The binder covered a strand of the target, a dodecin domain-containing protein from the Terrabacteria group, together with the turn that follows it and the start of a neighboring helix. It was an 83-residue minibinder that paired its first strand with that target strand and laid a helix alongside. All structures and outcomes described here were computed, and none was measured in an experiment.

Target sequence: MSEKQDHVPGAVVRISEIVGSSPNSFSDAVRNAVQAAAQTVRGIRGVEVIGSNADVDENGNLSLYKVHCKIAFVVER

Starting binder sequence: SANRLDIRPGPPVNGSDERALLLSLVPANPDRPDDPDAVPLARAILFRDGDEWRFRASGLPDAARDLARIIAALKDVMVEAFQ

Backbone model:
């Protein structure tokens, strides 16, 4: 990661919530959420998964994985 | 066919530094997919106990067995997603 971004004194961090989704897995859903956020914001500092869900069929198979994430990013002053 | 698995982090237990995962198996309702008033058929907690992840499930017997099978099959993946 860039050392220059890590040394911005007095940085303001914003928290945004995003839902990622995937047909494949919870981990893929997180990756999709972070990638989508990265298209619109710079300086992502962290991701916290605060919840997730999936559909369960009659055989116990999971689908439609969704993760609810809080994404922290640096705001320019 | 008609259920939804919900997962959220909970506080650590047994003196662990790792957050627990709180799981619910709820009836799916396509008209209200995120219904906050939905009553769970079963609940479980997946928690760190020493060097192992363990879980306890409770609720209606068939639903609790389904939830336990899901957790046993996928616990490593669930824990990784919340790290």
């Amino acid at each position: 990661m860039s050392e220059k971004q890590d040394h911005v004194p007095g940085a303001v961090v914003r928290i945004s919530e995003i839902v990622g989704s995937s047909p494949n897995s919870f981990s893929d859903a997180v990756r999709n959420a972070v990638q989508a956020a990265a298209q619109t914001v710079r300086g992502i500092r962290g991701v916290e998964v605060i919840g997730s869900n999936a559909d369960v069929d009659e055989n116990g198979n999971l689908s439609l994985y969704k993760v609810h994430c809080k994404i922290a990013f640096v705001v320019e002053r | 066919s008609a259920n939804r698995l919900d997962i959220r982090p909970g506080p650590p237990v047994n003196g662990s530094d790792e957050r627990a995962l709180l799981l619910s198996l709820v009836p799916a309702n396509p008209d209200r997919p995120d219904d906050p008033d939905a009553v769970p058929l079963a609940r479980a907690i997946l928690f760190r106990d020493g060097d192992e992840w363990r879980f306890r499930a409770s609720g209606l017997p068939d639903a609790a067995r389904d939830l336990a099978r899901i957790i046993a099959a996928l616990k490593d993946v669930m824990v990784e997603a919340f790290q």

Every substitution was made in the binder. Each variant was built on, and compared with, the current lead, which at first was the starting design.

## Variant 1: I7->A

I7->A was expected to reduce affinity. In the binder's first strand, I7 had rested against target F26 and made a backbone hydrogen bond with target S52. The alanine variant could not be placed reliably on the target. Alanine can make the same backbone bond, so the loss of hydrophobic bulk was the likelier cause.

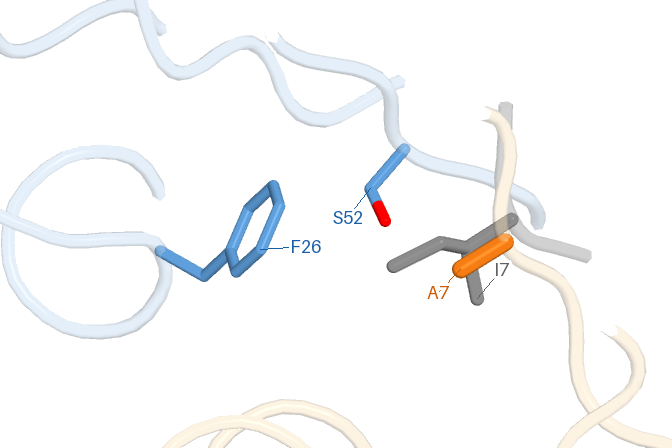
I7->A beside target F26 and S52, with the old side chain in gray, the new one in orange and target residues in blue. Dashes in these pictures mark polar contacts in a single prediction; the discussion ignores those that don't recur across predictions.

## Variant 2: D6->P

D6->P was predicted to destabilize the complex severely. Binder D6 had only grazed target S52 and N53, but it lay between L5 and I7, both paired with the target's backbone. Proline lacks an amide hydrogen and fits poorly within a strand, which probably explains why no dependable binding mode emerged.

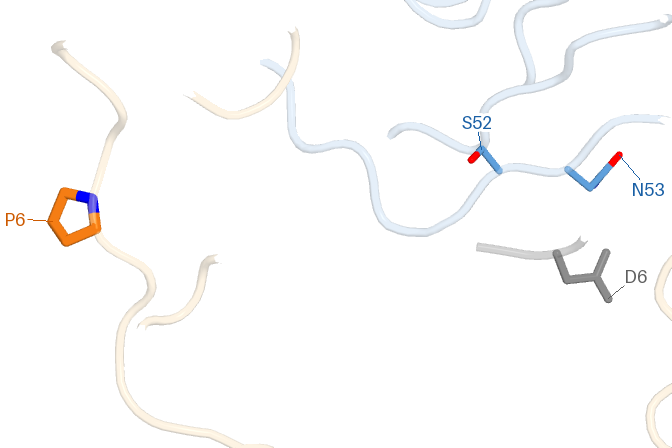
D6->P overlaid on the earlier design's pose, near target S52 and N53.

## Variant 3: I7->N

With I7->N, the design was less likely to bind, by the model. Its position on the target became uncertain. Asparagine is close to isoleucine in size but polar, which suggests that the spot beside target F26 needed hydrophobic character as well as volume.

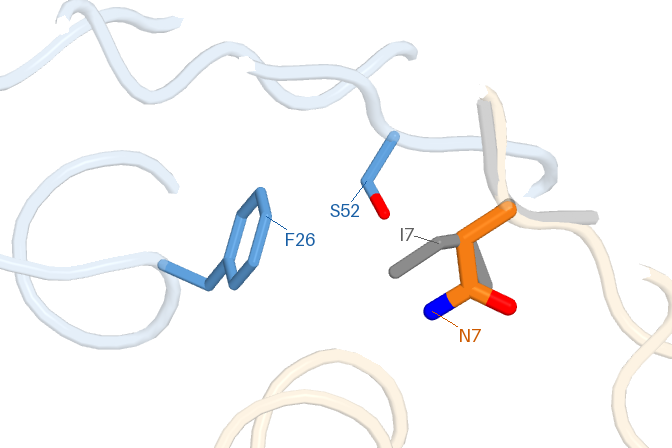
I7->N shown with target F26 and S52.

## Variant 4: S1->H

S1->H was computed to be about neutral and was not kept. The binder's terminal serine had touched target E58, whereas histidine found no lasting partner. Elsewhere, binder F82 picked up contact with target S52. The contact at the chain's tip apparently counted for little.

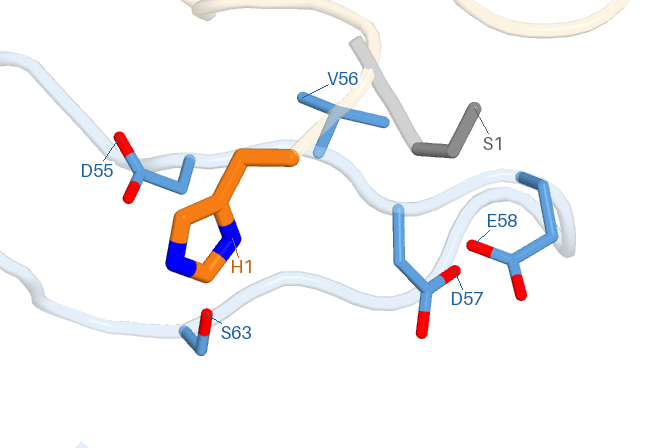
S1->H near target D55, V56, D57, E58 and S63.

## Variant 5: L5->Y + D6->A

L5->Y + D6->A was computed to be highly unfavorable. Binder L5 had paired with the backbone of target A54 and leaned on target L62, while D6 made only light contact. No trustworthy complex was obtained. Tyrosine may have crowded the leucine's space, but its effect could not be separated from that of losing the aspartate.

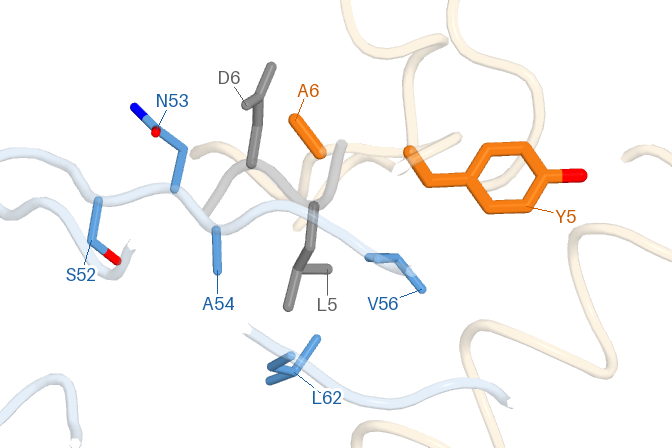
L5->Y + D6->A overlaid on the earlier design's pose, with target S52, N53, A54, V56 and L62.

## Variant 6: I7->Y + R19->K

The pair I7->Y + R19->K was expected to reduce affinity sharply. It altered both the binder's contact with target F26 and the loop arginine that formed a salt bridge with target E48, and the resulting placement was unreliable. Tyrosine is bulkier than isoleucine, and lysine keeps arginine's charge with different hydrogen-bonding geometry. Either could have contributed.

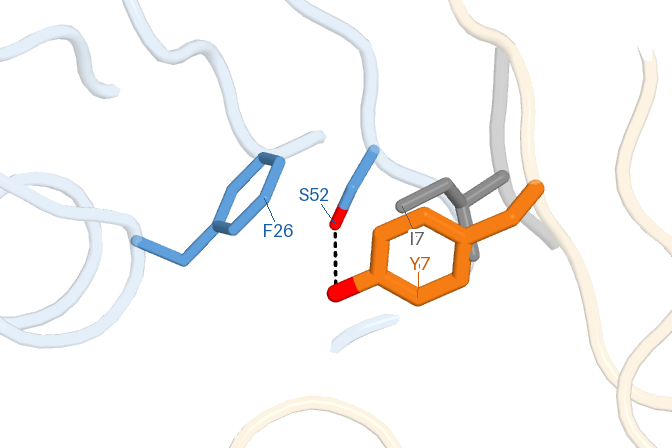
The I7->Y substitution beside target F26 and S52.

## Variant 7: R4->L

R4->L was predicted to destabilize the complex. Binder R4, in the first strand, had lain against target N53, and with leucine the model settled on no clear arrangement. A long side chain with a polar tip plausibly suited that polar neighbor better than a purely hydrophobic one.

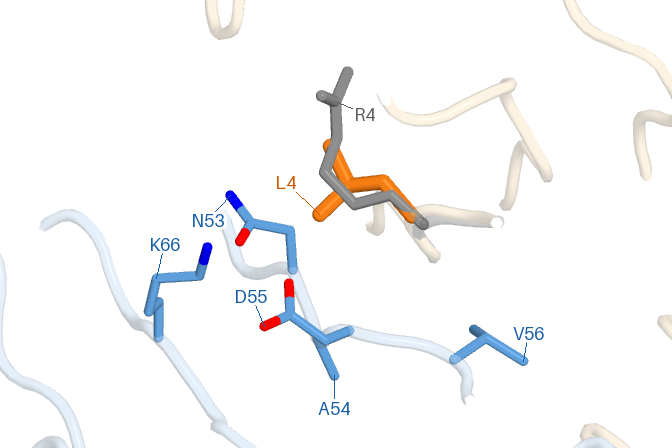
R4->L with target N53, A54, D55, V56 and K66.

## Variant 8: I7->V + L60->A

I7->V + L60->A left predicted affinity essentially unchanged, so the current lead stayed. Valine kept the backbone bond to target S52 but no longer reached target F26. Binder L5 now touched F26, and binder R69 bonded to the backbone of target N59, perhaps compensating. Binder position 60, in a loop, had no persistent target contact before or after.

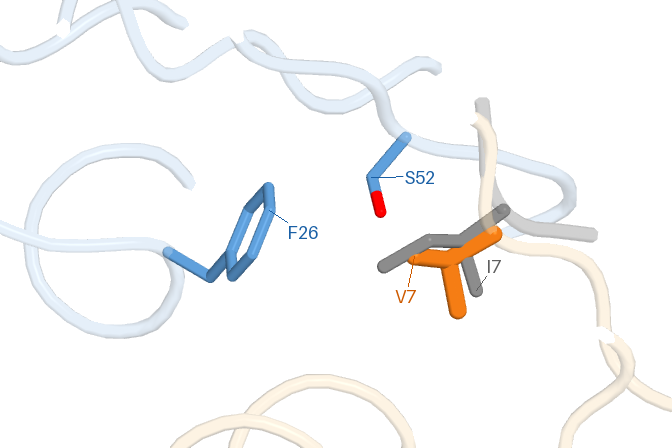
I7->V next to target F26 and S52.

## Variant 9: R8->S

By the model, R8->S made binding neither more nor less likely, and it was not carried forward. Arginine and serine both just brushed target I50 and G51 from the binder's first strand. The arginine's length and charge therefore seemed dispensable here.

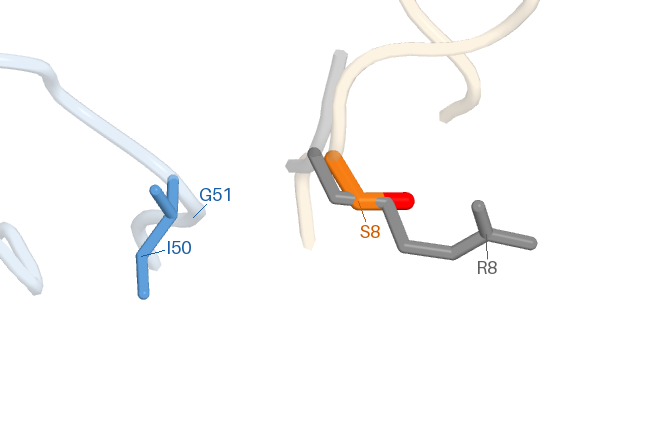
R8->S alongside target I50 and G51.

## Variant 10: L25->N + A81->V

L25->N + A81->V was computed to be unfavorable. L25, in the binder's second strand, had contacted target V56, while A81 in the helix sat at the fringe of target F26, V30 and V49. The variant gave no reliable bound structure. A polar group against V56 or extra bulk near the target's helix could each have been responsible.

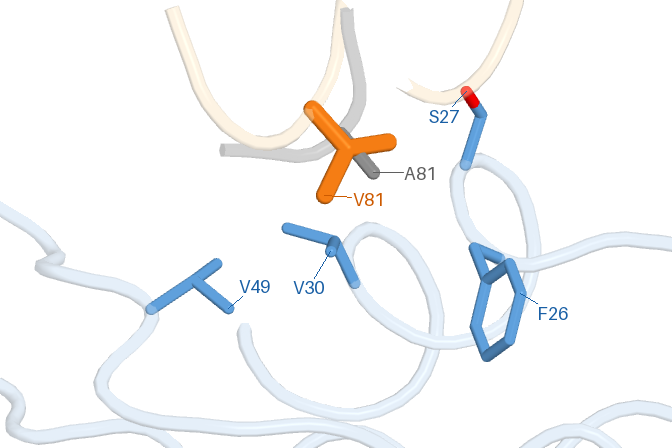
A81->V among target F26, S27, V30 and V49.

## Variant 11: F82->Y

F82->Y was expected to enhance affinity, and this variant became the current lead. Near the end of the binder's helix, phenylalanine had lain over target V49 and G51. Tyrosine preserved that packing and added hydrogen bonds to the backbone and side chain of target S52. Glycine leaves room for a flat ring, and the gain likely came from giving an already seated ring a hydroxyl within reach of polar partners.

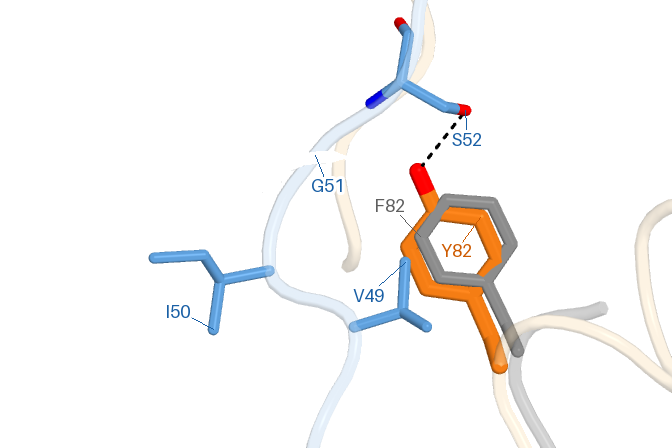
F82->Y with target V49, I50, G51 and S52.

## Variant 12: R8->N

R8->N made the design less likely to bind, by the model. Asparagine skimmed target I50 and G51, where the current lead's arginine had skimmed only I50. These contacts did not explain the decline, particularly as serine had been tolerated in the starting design.

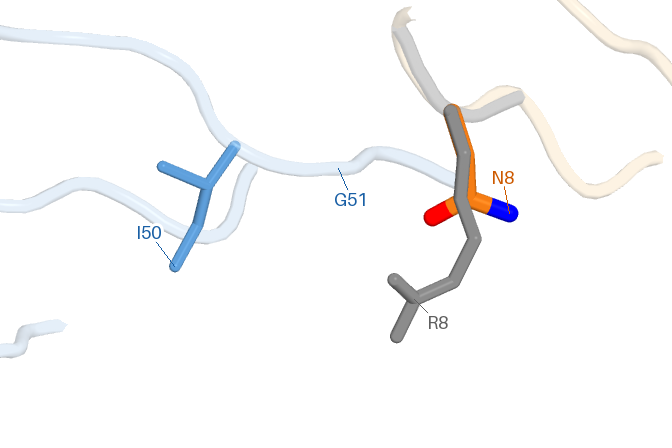
R8->N near target I50 and G51.

## Variant 13: I70->R

I70->R was predicted to destabilize the complex greatly. From the binder's helix, I70 had nestled against target V56 and L62. Arginine gave up both, instead touching target G60 and hydrogen bonding to its backbone. That polar contact was apparently a poor exchange for covering a hydrophobic patch.

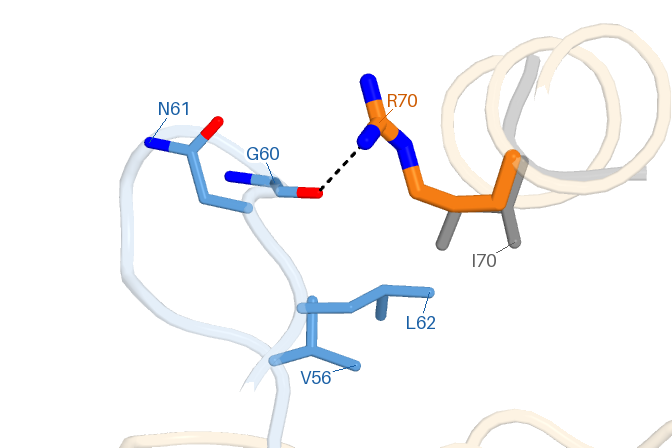
I70->R with target V56, G60, N61 and L62.

## Variant 14: V77->E

V77->E was computed to be highly favorable and joined F82->Y in the current lead. Valine, in the binder's helix, had scarcely reached target S27. Glutamate lay against target S25 and F26 and hydrogen bonded to the backbone of F26 and S27, as well as to the S27 side chain.

Those residues begin a target helix, where unpaired backbone amides and the helix dipole welcome a negative charge. Capping that helix probably accounted for the gain, which came even though binder L5 and L74 lost their packing against target L62. Binder Y82 also settled against target S52.

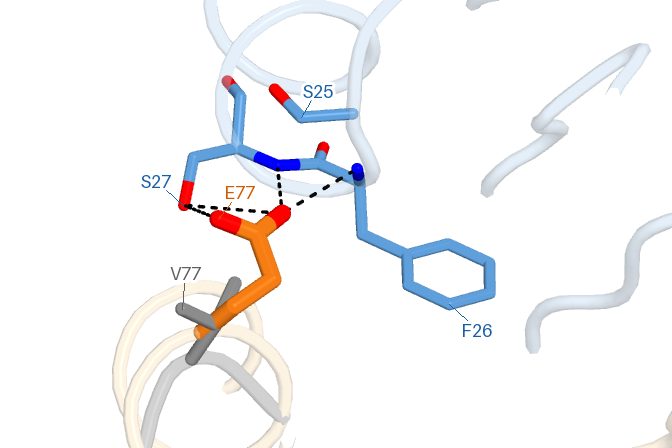
V77->E beside target S25, F26 and S27.

## Variant 15: N3->D + D6->N

N3->D + D6->N was expected to reduce affinity. Binder position 3 kept its backbone bond with target V56, and position 6 stayed marginal, but binder Y82 lost its packing against target S52. Moving a negative charge toward target D55, D57 and E58 may have been costly, although neither substitution was tested alone.

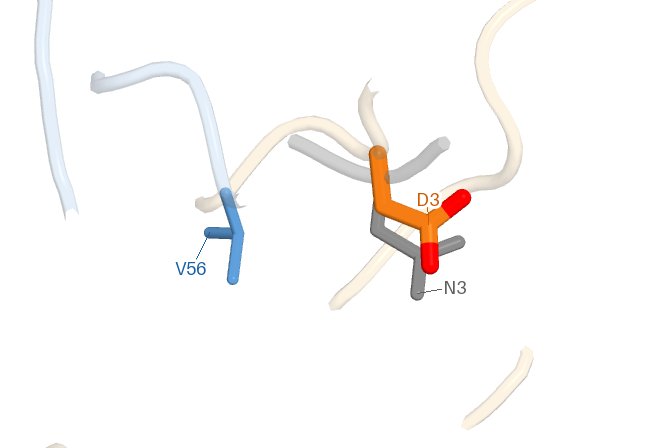
N3->D next to target V56.

## Variant 16: D6->E + R8->H

Together, D6->E + R8->H were predicted to destabilize the complex. As before, binder position 6 made only glancing contact with target S52 and N53, and position 8 with target I50 and G51. Apart from looser packing of binder Y82 against S52, the contacts offered no explanation.

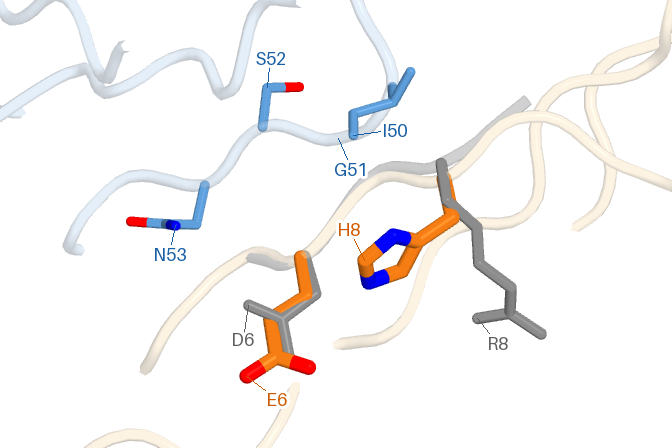
D6->E + R8->H along target I50, G51, S52 and N53.

## Variant 17: I7->Y + E80->L

With I7->Y + E80->L, the design was far less likely to bind, by the model. Binder Y7 retained the backbone bond and touched target F26 and S52, but binder Y82 lost its packing against target G51 and S52. In the binder's helix, leucine lacked the faint contact that E80 had made with target S27. Both variants carrying Y7 fared very poorly, which hinted at crowding, though each included another substitution.

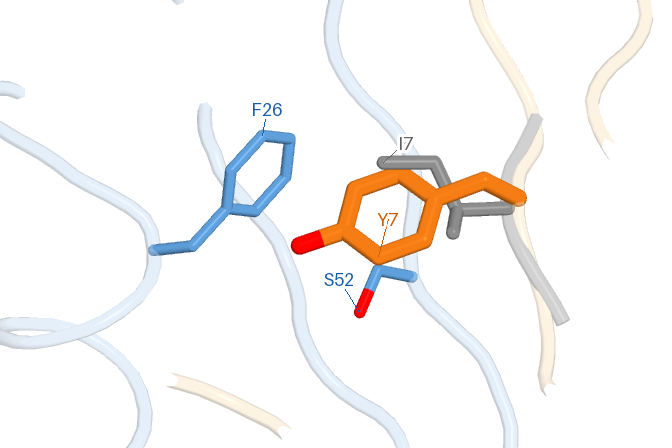
I7->Y shown against target F26 and S52.

## Variant 18: A81->K

A81->K was computed to be unfavorable. In the current lead, binder A81 sat against target F26, whereas lysine contacted target S27. Binder L5 gained contact with F26, but E77 lost its packing against target S25 and F26, as did Y82 against target S52. The long side chain seemed to disturb its neighbors on the binder's helix.

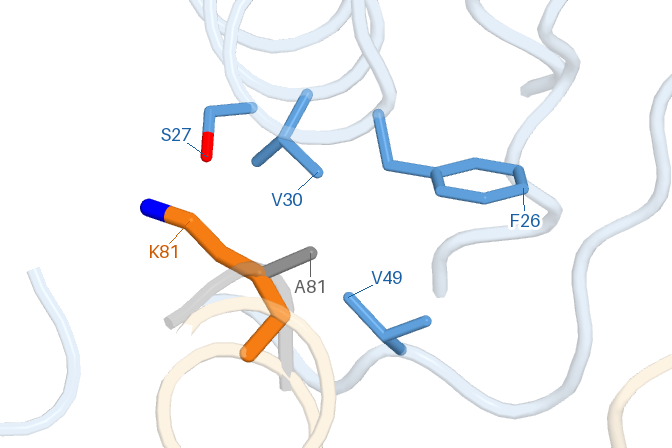
A81->K among target F26, S27, V30 and V49.

## Variant 19: N3->Y + L74->H

N3->Y + L74->H was predicted to stabilize the complex, and both substitutions were kept. Binder Y3 preserved the backbone bond with target V56 and also packed against it. In the helix, H74 rested on target L62, which leucine had only grazed in the current lead. Binder L5 regained L62, while binder R4 lost contact with target N53. Fuller coverage of the hydrophobic patch by the rings was a plausible reason, but neither could be credited alone.

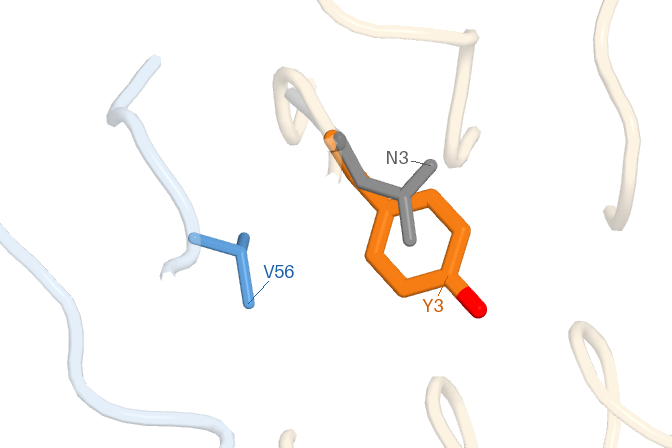
N3->Y beside target V56.

## The final design and what the target wants

The best design overall carried N3->Y + L74->H + V77->E + F82->Y. It was predicted to bind far better than the start, and its interface was modelled with confidence.

Final binder sequence: SAYRLDIRPGPPVNGSDERALLLSLVPANPDRPDDPDAVPLARAILFRDGDEWRFRASGLPDAARDLARIIAAHKDEMVEAYQ

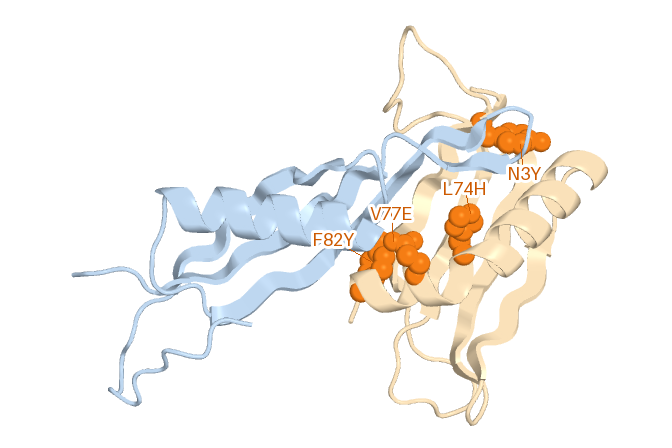
The whole final complex, with the target in pale blue, the binder in pale orange and side chains that differ from the start as orange spheres.

The predictions favored a regular binder strand whose backbone paired through positions 2, 3, 5 and 7 with target V56, A54 and S52. Position 7 suited a branched aliphatic residue beside target F26, either isoleucine or, in the one pairing tried, valine. The target's V56 and L62 patch was best covered by binder L5 and I70 together with rings at positions 3 and 74. Binder R19 retained its salt bridge with target E48, though its contribution was never isolated.

On the binder's helix, the clearest computed gains came from polar groups that reached the target's backbone: glutamate at 77 for the start of the target helix, and tyrosine at 82 for target S52. Between them, a small residue at 81 fitted against target F26.

The predictions argued against proline in the pairing strand, alanine or asparagine at 7, leucine at 4, asparagine at 8, arginine at 70 and lysine at 81. Tyrosine at 5 or 7, a polar residue at 25 and other replacements for D6 also looked risky, although that evidence came only from combined substitutions.